The nanobody covers a surface of its target, a DUF695 domain-containing protein from Atheliaceae, that is built from helices, strands and loops. It includes residues near the N-terminus, helical residues such as L31, T51 and I54, the segment from T78 to A84, and the stretch from V129 to W136. All structures and effects on binding described here are computed with a model, not measured.

Target sequence: MSFDPLPEHLMPVPGTRILPPVLHYGYAVPLDRIMSLDVLRPTPKRASPSTFLIARTVRQASEWLQENVFKARVVTATVMDDQAKFVFSLYTNYTAEERNGRADVCAVEEKVRDWLSTEGVDMEAKWYVDGDDWYWRWATASR

Starting nanobody: DVQLVESGGGLVQPGGSLRLSCAASESYLEFMTIAWYRQGPGEQRELVAVIRTNGKTEYADSVKGRFTISRDNAKNMVYLLMSNLRPEDTAVYYCNRGFGEPWGQGTQVTVSS

Predicted structure:
């Protein structure tokens, strides 16, 4: 599930009692695309891999790309979608005011787009719902 | 789309207990944050409990200390254990994995003398 542009009701409003879900602005890649990388070849022993194996593989892929391809830190997160995906996240609906248009964010985006192009993937950045923080939560709950 | 099926509801006396179950066919709930919601007569659907992929849980204030959400990855199930039930807990209970839609049929919990 993705949005372009971000719906106004999903922007956090200071002082409200209910906080919107977390959404990421960035580039979402299917998990099987990442699991096909030679350095990360999985070895599942059952019909589908465990949460631990998947999490390890995604972490290894992210670390390898950051060190060898992007030469920069790139935030990743799982996202709400029909397929297992993760997003290279530039910012969220909670940080967009601070980060949109910053030179360091633009530089990271360029590196992510360049890598995706070399992988034969042509996509635009969109808003994706976070795979864990997809619900509206009480602002009065403990931090 | 992942479809979730709720079960385990019923009629129970005040102070009683029930365990609700949330199941999905051919999908792995361990990769999903799962939430229980409820909708009482004439009321809006409200969030009751959440279990995140890392196992952390959150609860509505009205059920804290009485309800426990849990996950059994081997059985691909999420549960809501409801203890010390009160008449105001009467509702249709739904589990959900997504940003709203679609909702299952839910399971009715009725707490009465």
């Amino acid at each position: 599930m993705s949005f372009d542009p971000l719906p106004e009701h999903l922007m956090p409003v200071p002082g409200t009692r209910i906080l919107p879900p977390v959404l990421h602005y960035g580039y979402a890649v299917p998990l099987d695309r990442i699991m096909s990388l030679d350095v990360l070849r999985p070895t599942p022993k059952r019909a589908s891999p465990s949460t631990f194996l998947i999490a390890r593989t995604v972490r290894q892929a992210s670390e390898w790309l950051q060190e060898n391809v992007f030469k920069a830190r790139v935030v990743t997160a799982t996202v709400m979608d029909d397929q297992a995906k993760f997003v290279f996240s530039l910012y969220t609906n909670y940080t967009a005011e601070e980060r949109n248009g910053r030179a360091d964010v633009c530089a990271v985006e360029e590196k992510v787009r360049d890598w995706l192009s070399t992988e034969g993937v042509d996509m635009e950045a969109k808003w994706y719902v976070d795979g864990d923080d997809w619900y509206w939560r009480w602002a009065t709950a403990s931090r | 789309d992942v479809q979730l099926v709720e079960s385990g509801g019923g009629l129970v006396q005040p102070g009683g207990s029930l365990r609700l179950s949330c199941a999905a066919s051919e999908s792995y709930l361990e990769f999903m944050t799962i939430a229980w919601y409820r909708q009482g007569p004439g009321e809006q659907r409200e969030l009751v409990a959440v279990i995140r992929t890392n196992g952390k849980t959150e609860y509505a204030d009205s059920v804290k200390g009485r309800f426990t959400i849990s996950r059994d990855n081997a059985k691909n199930m999420v549960y809501l254990l409801m203890s010390n039930l009160r008449p105001e807990d009467t509702a249709v209970y739904y589990c959900n994995r997504g940003f709203g839609e679609p909702w299952g049929q839910g399971t009715q919990v009725t707490v009465s003398s």

Residues are numbered sequentially along each chain, not by an antibody scheme. Substitutions are always in the nanobody. Each variant is made from, and compared with, the working design, meaning the best one so far.

## Variant 1: R52→L

R52→L, in CDR2, is predicted to weaken binding sharply. In the starting design, R52 forms a salt bridge with target D133 and a hydrogen bond with target Y135, although it also lies near the positively charged target R137. Leucine can make neither bond, which probably explains why the model cannot place the variant reliably.

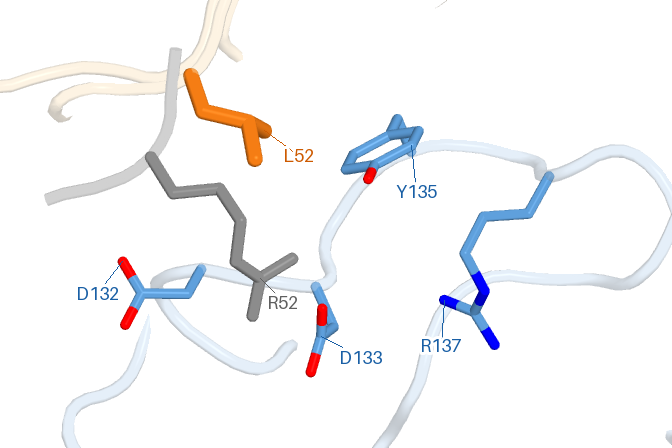
R52→L beside target D132, D133, Y135 and R137, with the old side chain in gray, the new one in orange and target residues in blue. Dashes in these pictures mark polar contacts in a single prediction; some don't hold up in repeat predictions, and the text doesn't count them.

## Variant 2: R97→Y and G98→Y

The CDR3 pair R97→Y and G98→Y gives a large predicted loss of binding. Both original residues only graze target M80 and W134, and the variant has no dependable binding mode. Two aromatic rings may crowd this spot, or the loop may need the flexibility of glycine, but the effects cannot be separated.

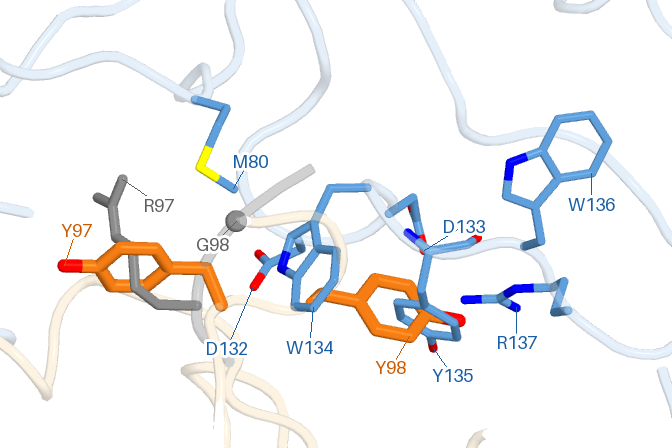
R97→Y and G98→Y laid onto the earlier design's pose, near target M80 and D132 to R137.

## Variant 3: R52→E

With R52→E, predicted binding is again much weaker, and the placement is uncertain. Glutamate might suit target R137, but it replaces the partner of target D133 with a like charge. Together with the leucine result, this suggests that the bonds arginine makes outweigh any repulsion from R137.

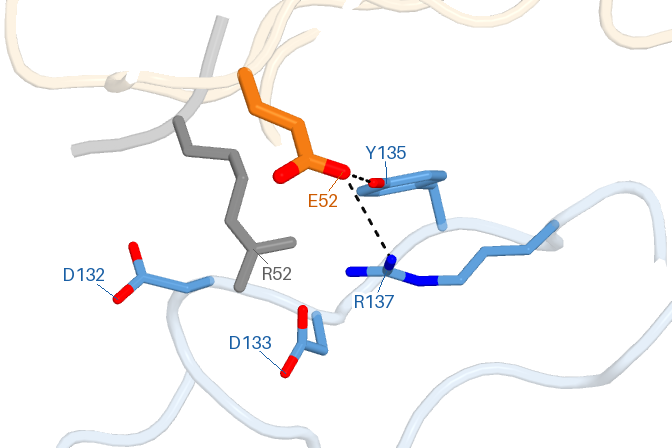
R52→E beside target D132, D133, Y135 and R137.

## Variant 4: M32→T

M32→T, in CDR1, is predicted to strengthen binding. Methionine has no consistent contact, whereas threonine rests against target M80 and G131. The nanobody shifts so that its T33 gains backbone hydrogen bonds with target G131 and D132, and its F31 reaches target L31. Its R52 moves away from target R137, while some packing on target M1 and Y135 is lost. The shorter side chain appears to let CDR1 settle closer to the target loop. This variant becomes the working design.

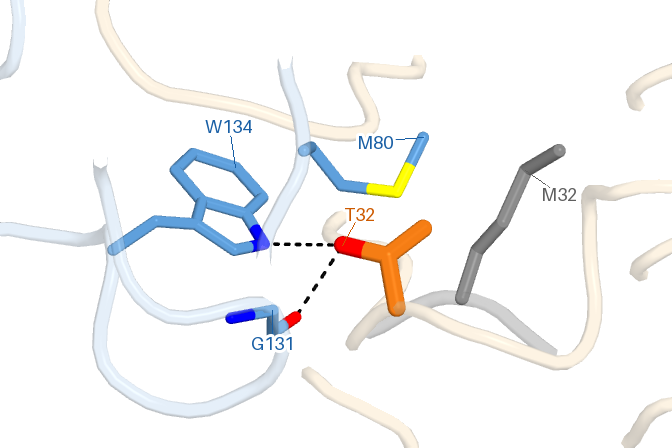
M32→T with target M80, G131 and W134.

## Variant 5: F31→Y and F99→I

Combining F31→Y in CDR1 with F99→I in CDR3 weakens predicted binding. Tyrosine keeps the contacts of phenylalanine with target L31, I54, T78 and A84. Isoleucine still meets target F3, P21, V129 and W134 but no longer reaches L10, and nanobody T33 loses a backbone hydrogen bond to target D132. Poorer filling of the hydrophobic site around position 99 is a plausible cause, though the added hydroxyl at 31 may also carry a cost.

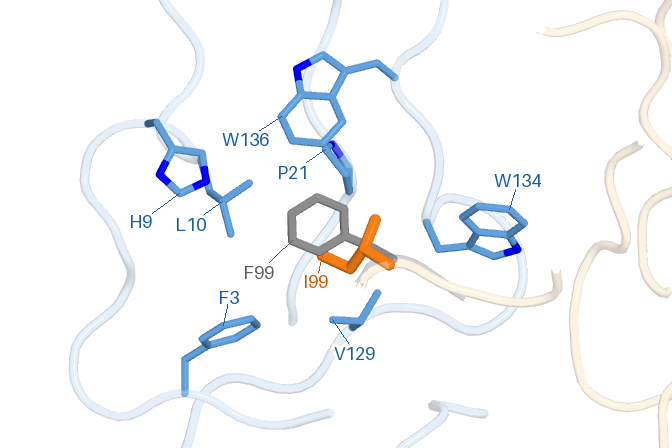
F99→I among target F3, H9, L10, P21, V129, W134 and W136.

## Variant 6: T32→M and T33→P

T32→M with T33→P is predicted to weaken binding severely, leaving no trustworthy pose. The pair removes T32, which packs on target M80 and G131, and T33, which hydrogen-bonds with target G131, D132 and W134. Proline has neither a hydroxyl nor a backbone NH to donate. Since the starting design docks with M32, proline is the likelier reason the pose is lost.

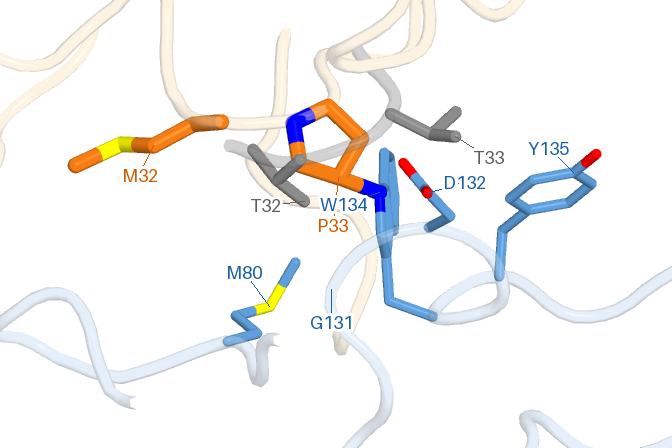
T32→M and T33→P beside target M80, G131, D132, W134 and Y135.

## Variant 7: G100→L and E101→A

G100→L and E101→A, both in CDR3, together strengthen predicted binding. Glycine only brushes target M1, whereas leucine packs against target M1, F3 and V129, extending the hydrophobic contact beside nanobody F99. Position 101 makes no consistent contact before or after. Nanobody R97 gains a hydrogen bond to the backbone of target D81, while T33 gives up a backbone bond to target D132. The new packing is the most visible explanation, but removing a negative charge from a binder facing an acidic surface could also help. Both substitutions enter the working design.

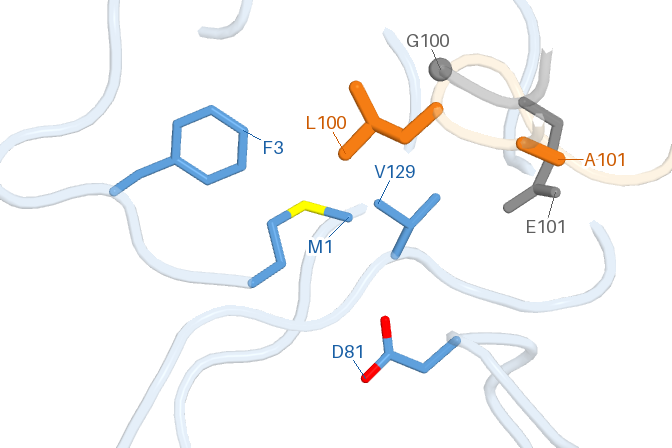
G100→L and E101→A with target M1, F3, D81 and V129.

## Variant 8: T53→D

For T53→D, in CDR2, the prediction is much weaker binding. Threonine packs on target D132 and hydrogen-bonds to it through both side chain and backbone. Aspartate loses these contacts and puts a negative charge next to that carboxylate. Repulsion probably drives the accompanying shift, in which CDR1 loses packing on target L31, T78 and M80. New framework contacts with target W138 do not compensate.

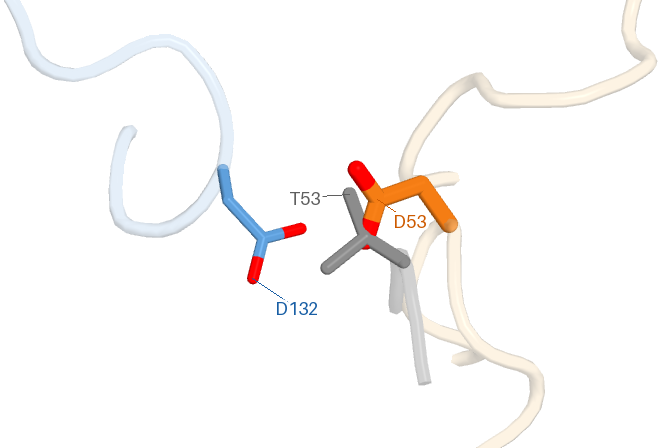
T53→D next to target D132.

## Variant 9: T32→G and E58→T

Binding is predicted to weaken with T32→G and the CDR2 substitution E58→T. In the working design, T32 packs on target M80 and G131 and hydrogen-bonds to the G131 backbone, while glycine makes only marginal contact with G131 and D132. Threonine at 58, shorter than glutamate, loses the hydrogen bond to target Y135. Each substitution removes an interaction, so either could account for the decline.

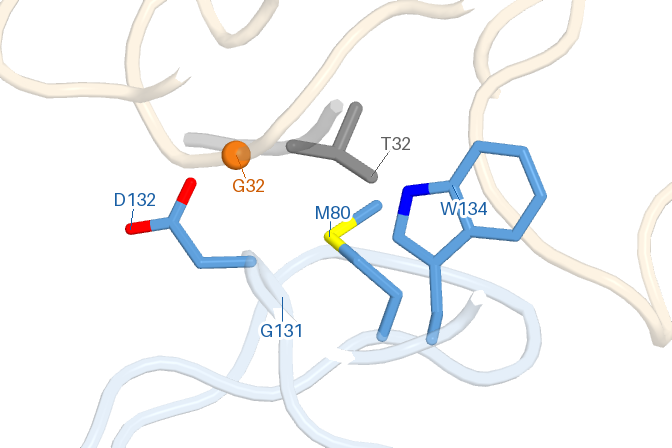
T32→G near target M80, G131, D132 and W134.

## Variant 10: Y28→W, A35→S and N96→P

Y28→W and A35→S in CDR1, with N96→P in CDR3, are predicted to weaken binding greatly. Y28 packs on target L31 and A84 and hydrogen-bonds to target D32. Tryptophan gives up these contacts and lies against target M80 and Q83 instead. S35 and P96 both pack on target W134, but nanobody T33 loses its packing there, and E58 loses its bond to target Y135. Loss of the tyrosine contacts may matter, as may the backbone restriction imposed by proline.

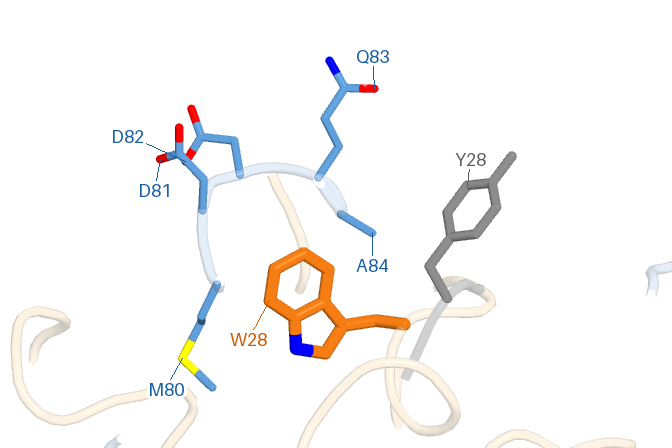
Y28→W with target M80, D81, D82, Q83 and A84, the old binder laid onto the new pose.

## Variant 11: T33→N, E58→K and L100→M

T33→N, E58→K and L100→M together produce a steep drop in predicted binding, and the model settles on no reliable complex. The substitutions affect the hydrogen bonds of T33 with the target loop, the bond from E58 to target Y135, and the packing of L100 on target M1, F3 and V129. Asparagine is polar but may not reproduce threonine's geometry, and lysine reverses a charge. No single cause can be assigned.

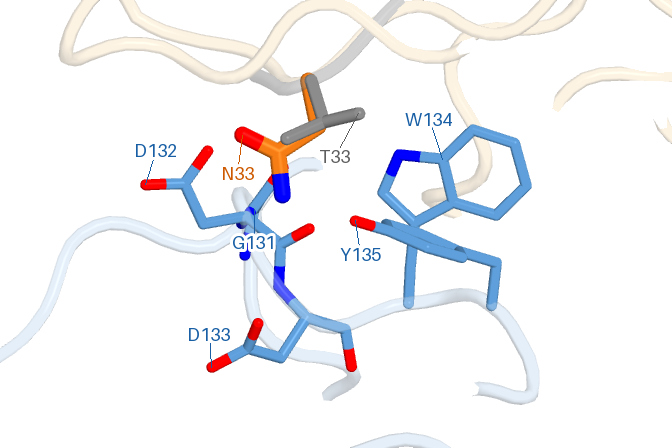
T33→N laid onto the earlier design's pose, beside target G131 to Y135.

## Variant 12: R97→Q and G98→L

The substitutions R97→Q and G98→L are predicted to leave binding far weaker. Glutamine keeps the backbone hydrogen bond to target W134 but loses arginine's packing on target M80 and its bond to the target D81 backbone. Leucine finds contacts with target M1 and V129, yet the nanobody shifts, and its T32, E58 and F99 lose contacts with target G131, Y135 and W136, respectively. As in variant 2, bulk at 98 may be displacing the binder, although position 97 changes in both.

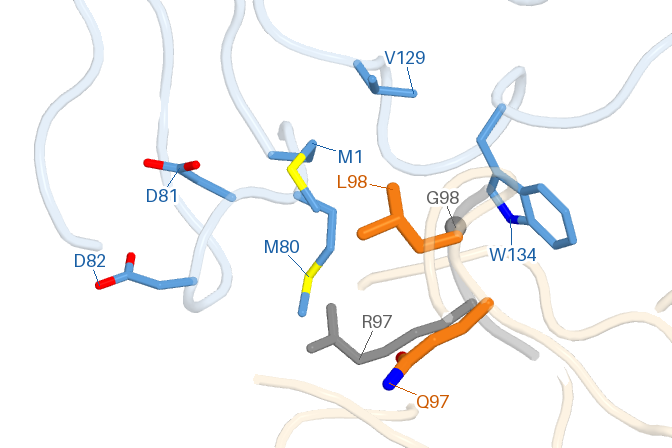
R97→Q and G98→L with target M1, M80, D81, D82, V129 and W134.

## Variant 13: T32→M

On its own, T32→M is predicted to weaken binding substantially. Methionine keeps none of threonine's contacts with target M80 and G131. The neighboring nanobody residues are affected too: F31 loses target L31 and T78, and T33 loses its backbone pairing with target G131. This mirrors variant 4 and supports the idea that threonine at 32 seats the surrounding stretch of CDR1.

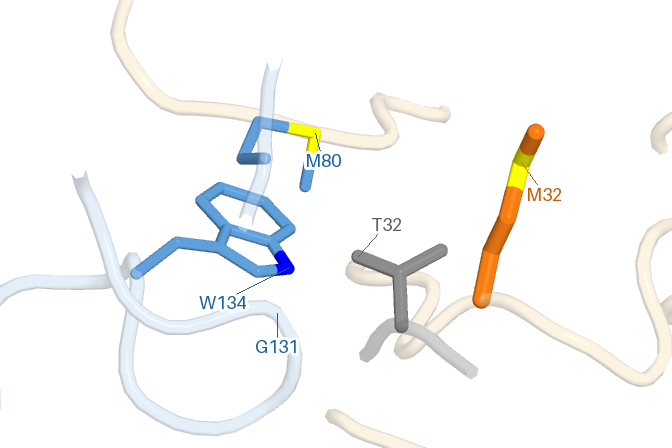
T32→M near target M80, G131 and W134.

## Variant 14: E30→I, T33→L and L100→F

Introducing E30→I, T33→L and L100→F weakens predicted binding. E30 packs on target T51, whereas isoleucine only skims T51 and I54. Leucine at 33 preserves the backbone bonds with target G131 and W134 and still packs on the loop, but lacks the hydroxyl that bonds to target D132. Phenylalanine at 100 keeps target M1 and F3 but loses V129, and nanobody R97 loses target M80 and D81. Greater hydrophobicity does not improve the fit here, and the cost may be shared among the substitutions.

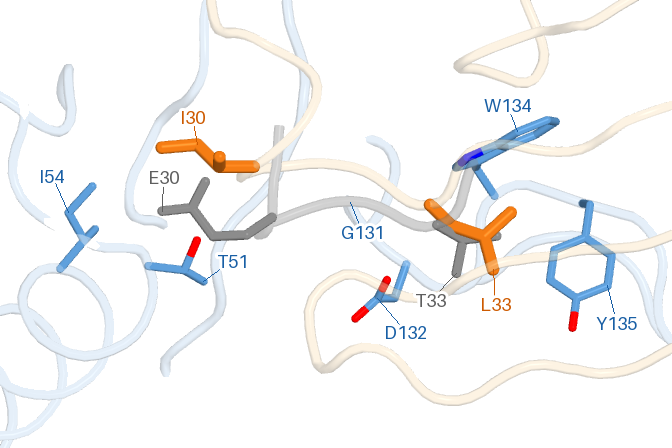
E30→I and T33→L with target T51, I54, G131, D132, W134 and Y135.

## Variant 15: F31→I, R97→Y and G98→S

F31→I, R97→Y and G98→S are together predicted to strengthen binding. Isoleucine retains target L31 and T78 and trades I54 for M80 and A84, while nanobody E30 picks up target I54 and Y28 adds packing on target D32. Tyrosine at 97 keeps the packing on target M80 and the backbone bond to W134, but not the bond to D81. Serine only lightly touches target V129 and W134. Repacking of CDR1 may explain the gain, though no substitution is isolated. Because Y97 is accommodated here, Y98 becomes the likelier problem in variant 2, with the caveat that the backgrounds differ. All three substitutions are kept.

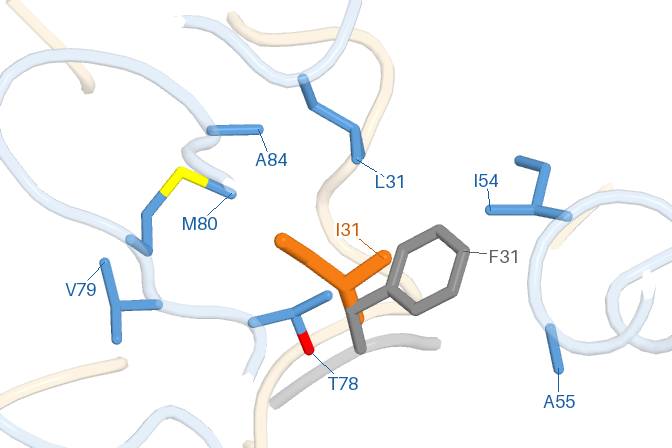
F31→I among target L31, I54, A55, T78, V79, M80 and A84.

## The resulting design and what the target favors

Variant 15 is the best design overall. It carries F31→I, M32→T, R97→Y, G98→S, G100→L and E101→A, has a confidently modelled interface, and is predicted to bind much more strongly than the starting nanobody.

Final nanobody: DVQLVESGGGLVQPGGSLRLSCAASESYLEITTIAWYRQGPGEQRELVAVIRTNGKTEYADSVKGRFTISRDNAKNMVYLLMSNLRPEDTAVYYCNYSFLAPWGQGTQVTVSS

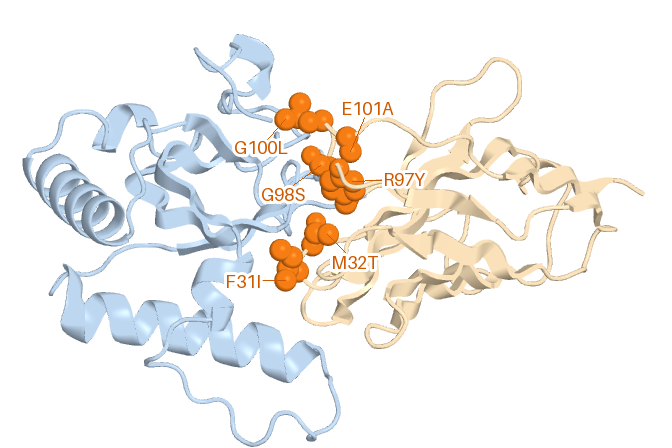
The whole final complex, with the target in pale blue, the nanobody in pale orange and side chains that differ from the start as orange spheres.

The predictions favor precise polar partners for the target loop from G131 to Y135. Single substitutions give the clearest support for threonine at nanobody position 32 against target G131 and M80, arginine at 52 for target D133, and a neutral hydrogen-bond donor such as threonine at 53 for target D132. Combined substitutions suggest keeping T33 for the same loop and E58 for target Y135.

Around this loop, the predictions favor well-fitted nonpolar and aromatic side chains. Nanobody F99 and L100 cover the patch formed by target M1, F3, L10, P21 and V129, while Y28, I31 and Y97 cover target L31, T78, M80 and A84, with Y28 also bonding to target D32. A small residue appears to suit position 98. The predictions argue against acidic residues at 52 or 53, leucine at 52 and methionine at 32, and more tentatively against proline at 33 or 96 and bulky side chains at 98.